Client: A phenylalanine on a loop marks this site on a type 1 glutamine amidotransferase from Alphaproteobacteria. How does my minibinder meet it?

Target: MRLAILITNTDHSDFAGARPDDAVKFSRFVALARPDWSCTSFDLPRGDALPKLEDFDGFIIGGSPAFLSDDRPWIAPLLEFIRAAHADRVPLLGTCFGHQAIAAALGGRVGRNGEGWGHGLLELQMFQVPPWMKGAPKVRRLYGSHAEQVLDLPDNATVWCASEGCPIAGFFVENSIFTTQHHPEISADFMADLVDHLADYMGAEVTEKARASLIDEADNAAFAEAAAQFFEQAIRA

Starting binder: MKKTLEELIRDELFDELLQEVVRRKNGRVNPGDTYKVFKELKARIEKGEIEITEETLGELANYMIREMAKVRRERLARQ

Here is the predicted structure of the unmutated complex.
């Protein structure tokens, strides 16, 4: 399996530079389930061109502190890329910003749901489990950090999970789109560092709740298996 | 803090409840309305006011669907 990782992360701070980048994070995430798969990254904020759809078996669209409404030259081309991939049934996995971008590209709506953030280790409630997750390990907890969320689904989208304050924490469309609002690619250590890094910005209440949540473990490997089965079934379809 | 076996079994029943609601509605649910009703029902079950079992699942699904209709009417009335 040959995957492209579309990096959307705009955090170029010293904090980010001292840690593995998204290319490394997503390659390690994929390797949790399929170590023999190849990952090629394209850093859209840094000016990489979008790849051709036919050059890869599937695409992962990562997260960002950026908003879809930001004035960034790579956002509109990314939304067009998503629409083209969907029209051709090319498999897309979206996380965080990528989940929101897929929803928006296909006619959904993204915005705030009140004043709250999803931040820390977030528990998931299952809505409608897609076929590629049945009989797979349960995905109960994922790390999250988001101010915006999908407020309205695109047509033909189905919610597979919700989390606290985030009723659309993941959706799928047919057999070629699979998404989560959350971050299956980040480690416990990275999440702890991120919670501390953002503490002044988030405020004490959000930070203390996030820290308390980190005593439990995320289900990154279970989600990696679900993602791998998603890509495998989409190619065979 | 680790969940007890009883809590893990109940989590499975909560997932089954949500899936049954979505199935009975043929996927035609508003996620926000559904989640709001689910959270309120879950809290009552966790307090012991209502029991969730394989035998009560169908009744709870119908209850949720009725409450979701009320929440939908309230939401649309505010627009």
């Amino acid at each position: 399996m040959r995957l492209a990782i579309l990096i959307t992360n705009t955090d170029h701070s010293d904090f980010a530079g001292a840690r593995p980048d998204d290319a490394v994070k997503f390659s390690r995430f994929v390797a949790l389930a399929r170590p023999d798969w190849s990952c090629t990254s394209f850093d859209l904020p840094r000016g990489d061109a979008l790849p051709k759809l036919e050059d890869f078996d599937g695409f992962i669209i990562g997260g960002s502190p950026a908003f879809l409404s930001d004035d960034r030259p790579w956002i509109a081309p990314l939304l067009e890329f998503i629409r083209a991939a969907h029209a051709d049934r090319v498999p897309l996995l979206g996380t965080c910003f990528g989940h929101q971008a897929i929803a928006a590209a296909l006619g959904g709506r993204v915005g705030r749901n009140g004043e709250g953030w999803g931040h820390g280790l977030l528990e998931l409630q299952m809505f409608q489990v897609p076929p590629w997750m049945k009989g797979a390990p349960k995905v109960r907890r994922l790390y999250g950090s988001h101010a915006e969320q999908v407020l309205d689904l695109p047509d033909n989208a189905t919610v597979w999970c919700a989390s606290e304050g985030c009723p659309i924490a993941g959706f799928f469309v047919e057999n070629s789109i699979f998404t989560t609002q959350h971050h299956p690619e980040i480690s416990a250590d990275f999440m702890a560092d991120l919670v501390d890094h953002l503490a002044d910005y988030m405020g004490a209440e959000v930070t203390e709740k996030a820290r308390a949540s980190l005593i439990d473990e995320a289900d990154n490997a279970a989600f990696a298996e679900a993602a791998a089965q998603f890509f495998e079934q989409a190619i065979r379809a | 803090m680790k969940k007890t076996l009883e809590e893990l079994i109940r989590d499975e029943l909560f997932d089954e409840l949500l899936q049954e609601v979505v199935r009975r509605k043929n996927g035609r649910v508003n996620p926000g309305d559904t989640y709001k009703v689910f959270k309120e029902l879950k809290a009552r079950i966790e307090k012991g006011e209502i029991e969730i079992t394989e035998e009560t699942l169908g009744e709870l699904a119908n209850y949720m669907i009725r409450e979701m209709a009320k929440v939908r009417r309230e939401r649309l009335a505010r627009q």

Consultant: That is the target's Phe127, contacted by the binder's first two helices, with salt bridges nearby. All structures and shifts in binding here are computed predictions, unconfirmed by measurement. Each variant is compared with the template, the best design so far.

Client: What do D15N, N30Y and K39R do together?

Consultant: They underperform badly in silico. Binder Asp15 originally hydrogen-bonds to the target's Met126 backbone and pairs with its Arg140, Lys39 pairs with target Glu164, and loop residue Asn30 has no steady partner. The variant has no reliable placement, and no single change can be blamed.

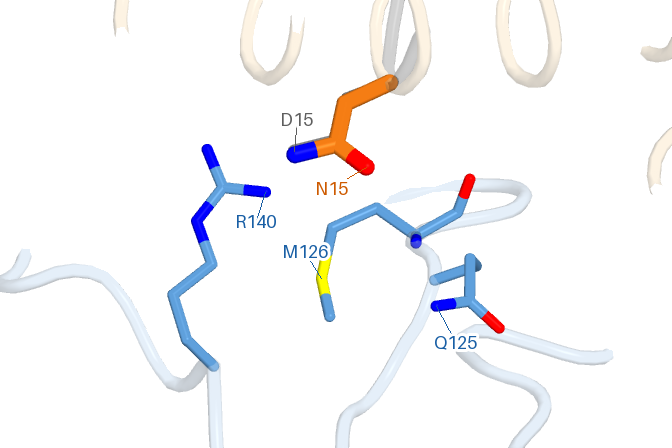
D15N overlaid on the template pose, with the old side chain gray, the new orange, and target Gln125, Met126 and Arg140 blue. The close-ups each come from a single predicted structure, whose polar contacts are dashed; the text goes by what most predictions agree on, which may be fewer bonds.

Client: And K39R alone?

Consultant: It ties with the template. Either positive side chain on helix 2 forms the salt bridge to target Glu164.

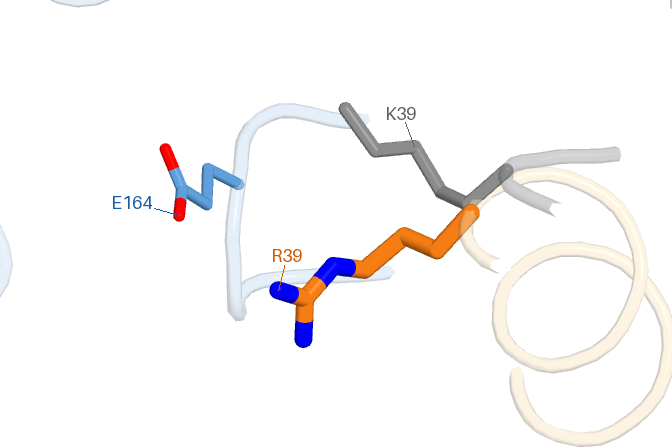
K39R beside target Glu164.

Client: How about D15Q with F38E?

Consultant: This variant falls far behind in silico and lacks a dependable pose. Glutamine may be too long for Asp15's backbone bond, while glutamate removes the helix 2 ring lying against target Gln125. Either could be responsible.

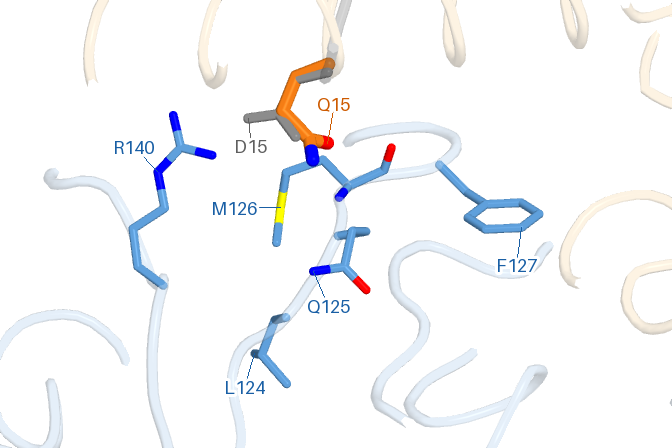
D15Q overlaid near target Gln125, Met126 and Arg140.

Client: What does K3M do?

Consultant: The prediction hardly moves. The binder's opening loop loses its salt bridge to target Glu123, and methionine only grazes target Arg141. A new bridge from binder Asp11 to target Arg140 may compensate.

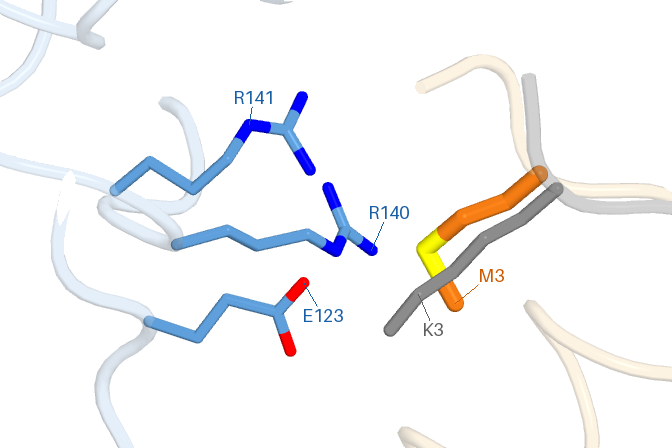
K3M with target Glu123, Arg140 and Arg141.

Client: And D15V?

Consultant: It underperforms heavily in silico, with no credible docking. Branched, nonpolar valine cannot hydrogen-bond through its side chain, which suggests that the polar link from helix 1 to the target's Met126 backbone matters.

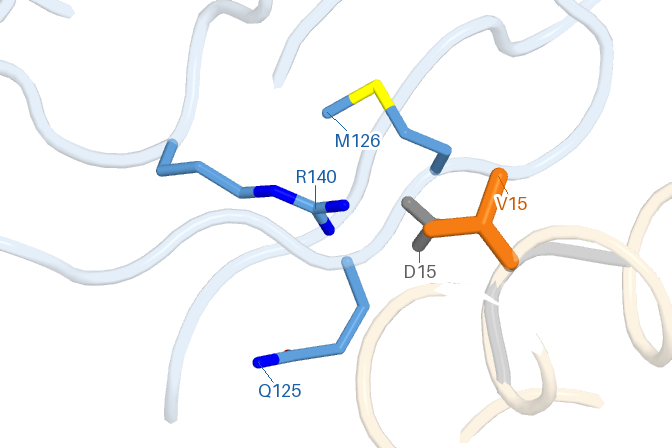
D15V overlaid near target Gln125, Met126 and Arg140.

Client: What about P31L and Y35L, on helix 2?

Consultant: A large computed loss follows, leaving the pose uncertain. In the template, Pro31 rests on target Val159 and Ile168, while Tyr35 meets target Ala162 and Pro167 and bonds to the backbone of Ser163 and Glu164. Leucine lacks tyrosine's ring and hydroxyl, though replacing proline may also hurt.

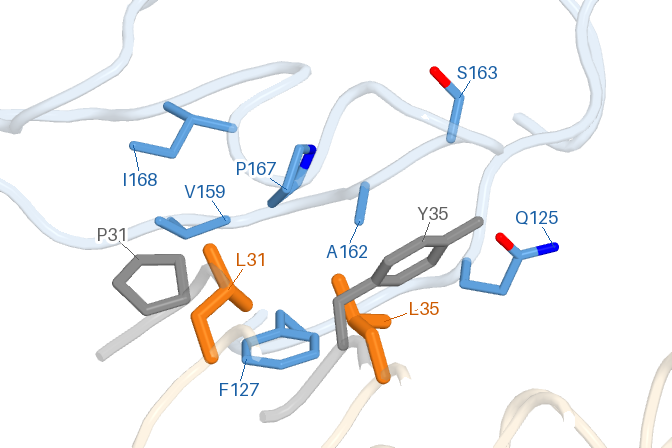
P31L and Y35L with target Val159, Ala162, Pro167 and Ile168.

Client: How does D11V with L18E fare?

Consultant: Far worse in silico, with no settled placement. Asp11 only brushes target Arg140, but Leu18 nestles against target Gln125, Met126 and Phe127. Burying a charge there is a plausible cost, although the pair does not isolate it.

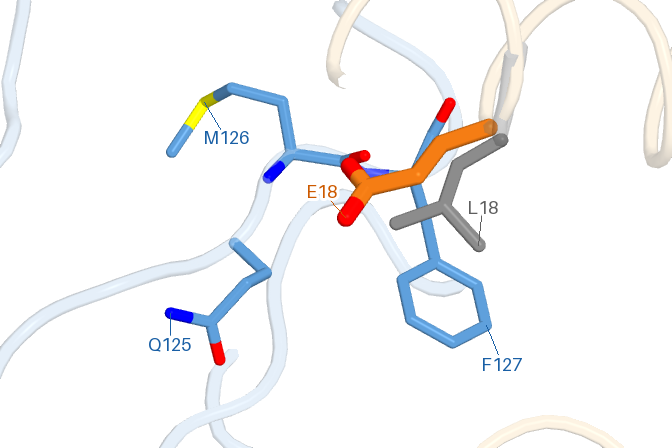
L18E overlaid near target Gln125, Met126 and Phe127.

Client: And E12L with K39G?

Consultant: The pair underperforms by a wide margin in silico, and its position is unresolved. Neither replacement can keep the salt bridges, from Glu12 to target Lys138 and Arg140 and from Lys39 to target Glu164. Glycine may also loosen helix 2.

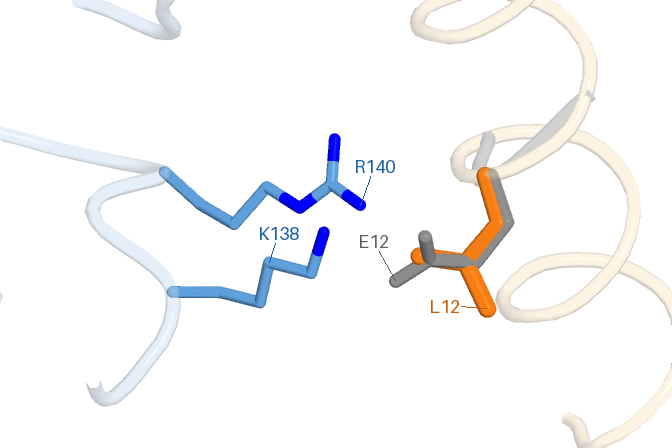
E12L overlaid near target Lys138 and Arg140.

Client: What comes of M1I and V22E?

Consultant: A steep predicted drop, without a trustworthy pose. Met1 scarcely reaches target Ile215 and Asp216, whereas Val22 on helix 1 leans on target Gln128. A charge may suit that snug spot poorly, but the effects are not separated.

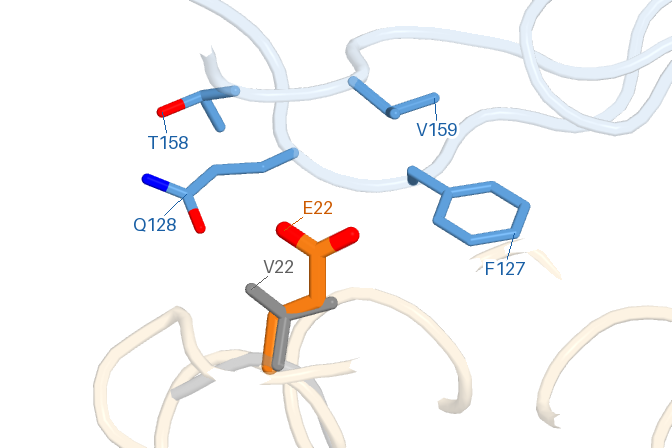
V22E overlaid near target Phe127, Gln128 and Val159.

Client: How about E12Q, V22H and Y35K?

Consultant: In silico, they underperform severely and yield no convincing complex. Glu12's charge, Val22's compact shape and Tyr35's ring all serve the template's interface, so any of these losses could contribute.

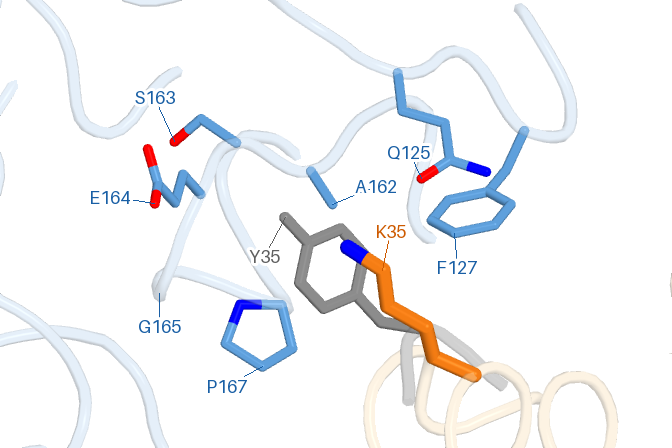
Y35K with target Ala162, Ser163, Glu164 and Pro167.

Client: And E12T by itself?

Consultant: It underperforms in silico, with an uncertain pose. Short, neutral threonine cannot form salt bridges with target Lys138 and Arg140, suggesting that this positive patch prefers an acid.

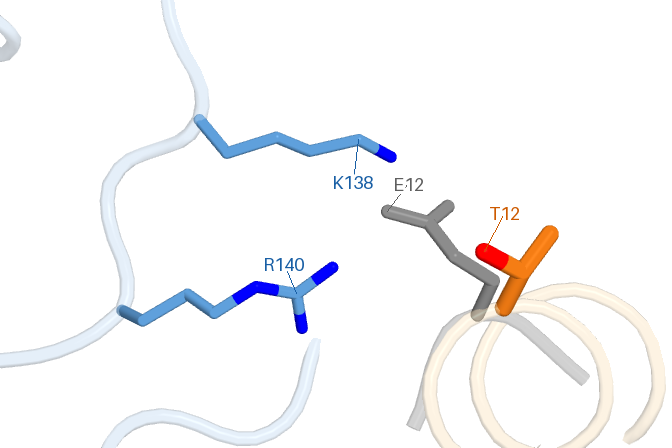
E12T beside target Lys138 and Arg140.

Client: What about L5E, D15N and K25F, all on helix 1?

Consultant: This variant outperforms the start in silico and becomes the template. Asn15 gives up the bridge to target Arg140 but keeps the packing and backbone bond with target Met126, so a charge here seems dispensable. Positions 5 and 25 have no steady target contact before or after, while binder Arg28 gains a bond to the target's Ala157 backbone. Which change helps is unclear.

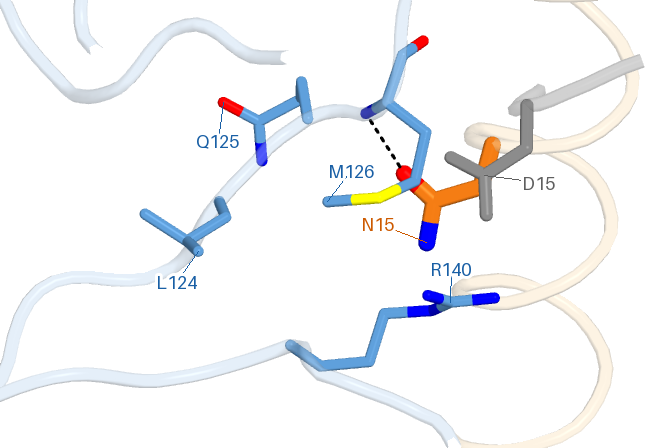
D15N with target Gln125, Met126 and Arg140.

Client: What does V29I do?

Consultant: It comes out level, so valine stays. This loop residue skims target Phe127 and isoleucine makes no lasting contact, so little seems at stake.

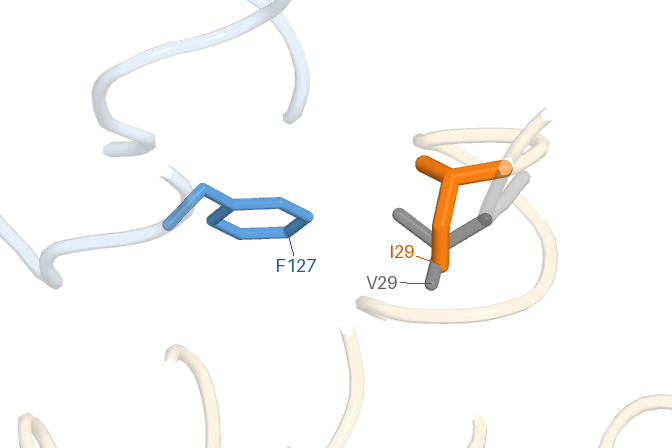
V29I beside target Phe127.

Client: And L18V?

Consultant: That underperforms sharply in silico, leaving no reliable pose. Valine is still hydrophobic but shorter, and probably cannot fill leucine's place against target Gln125, Met126 and Phe127.

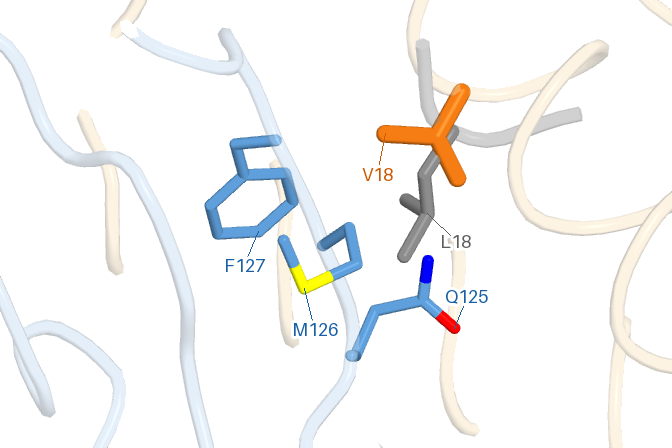
L18V with target Gln125, Met126 and Phe127.

Client: How do N15Y, T34F and Y35Q fare?

Consultant: Together they underperform in silico. Tyr15 trades the target's Met126 backbone bond for packing against its Lys138 and Arg140. Phe34 keeps threonine's contact with target Phe127 and adds Gln125. Gln35 lacks the ring but still meets target Pro167, bonding to Gln125 and the Ser163 backbone instead of Glu164's. Binder Lys3 also loses its salt bridge. The new contacts apparently fail to repay the losses.

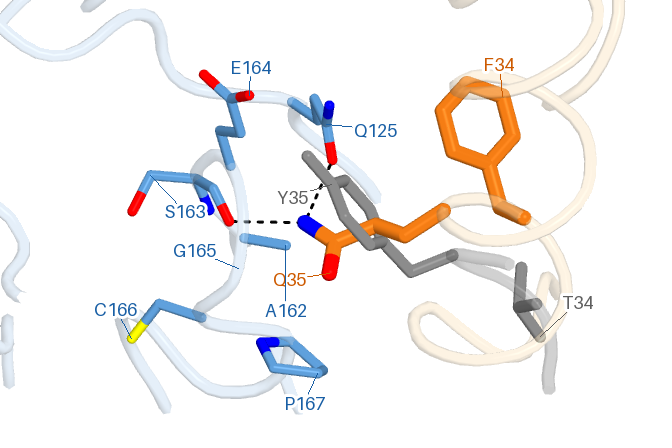
T34F and Y35Q with target Gln125, Ser163, Glu164 and Pro167.

Client: What about G32A?

Consultant: It outperforms the template in silico and is carried forward. Both residues merely graze target Pro167. Elsewhere, binder Gln19 gains packing against target Phe127, and Arg28 loses its bond to target Ala157. Alanine favors helices more than glycine does, so it may steady helix 2.

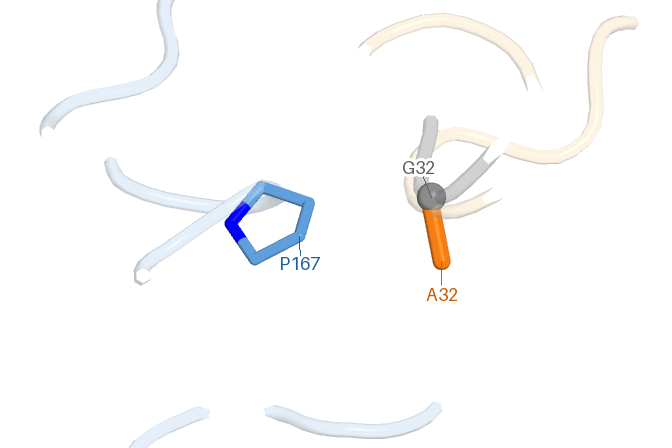
G32A beside target Pro167.

Client: And F14L with K39R?

Consultant: In silico the pair outperforms, and both changes join the template. Position 14 on helix 1 has no steady target contact either way. Lys39 has none in the outgoing template, whereas Arg39 forms a salt bridge with target Glu115. That may help, but K39R alone is neutral in the starting design, so the credit stays with the pair.

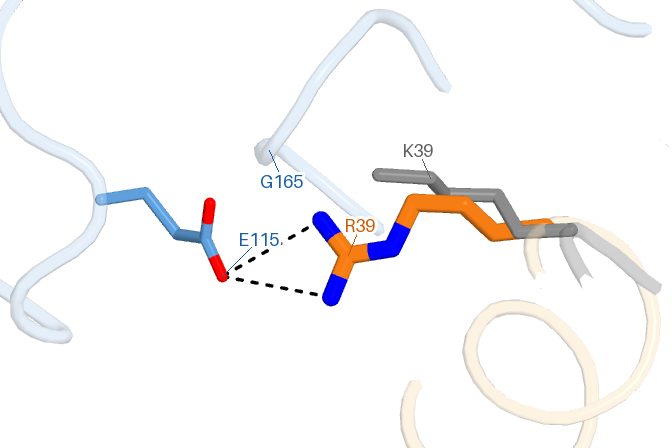
K39R with target Glu115 and Gly165.

Client: What do D11S and E12D do?

Consultant: They match the template in silico and are not kept. Ser11 replaces a like-charge encounter with target Glu123 with a hydrogen bond, and Asp12 retains the bridges to target Lys138 and Arg140. The contacts do not explain why no gain follows.

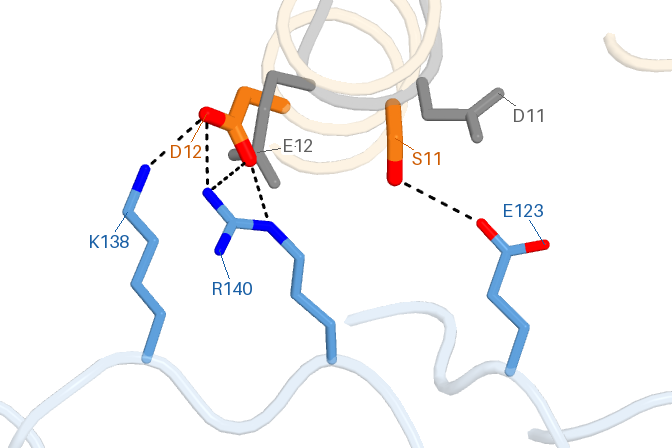
D11S and E12D with target Glu123, Lys138 and Arg140.

Client: Which design is best overall?

Consultant: The one carrying L5E, F14L, D15N, K25F, G32A and K39R. It far outperforms the start in silico, with a confidently modelled interface.

Its sequence: MKKTEEELIRDELLNELLQEVVRRFNGRVNPADTYKVFRELKARIEKGEIEITEETLGELANYMIREMAKVRRERLARQ

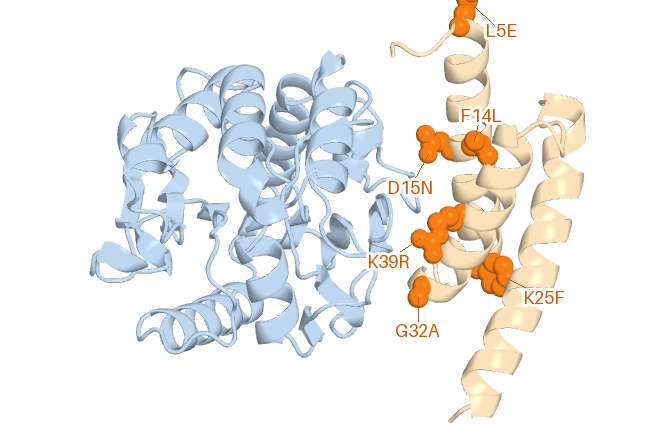
The final complex, with the target pale blue, the binder pale orange and the changed side chains as orange spheres.

Client: So what does this target want from a binder?

Consultant: The predictions favor close packing around target Gln125, Met126 and Phe127, supplied by binder Leu18 along with Gln19, Val22, Val29, Thr34 and Phe38. They favor a short polar residue at 15, asparagine or aspartate, for the target's Met126 backbone, and an acid at 12 for its Lys138 and Arg140.

On helix 2, the best model keeps Pro31 against target Val159 and Ile168, has alanine at 32, and uses Tyr35 to pack and hydrogen-bond along the target's Ala162 to Pro167 stretch. Positive Lys3 and Arg39 meet target Glu123 and Glu115, though the Lys3 bridge appears replaceable.

The clearest things to avoid are valine at 15 or 18 and threonine at 12. Acids at 18, 22 or 38 and replacements for Tyr35 also look unfavorable, but that evidence comes only from combined changes.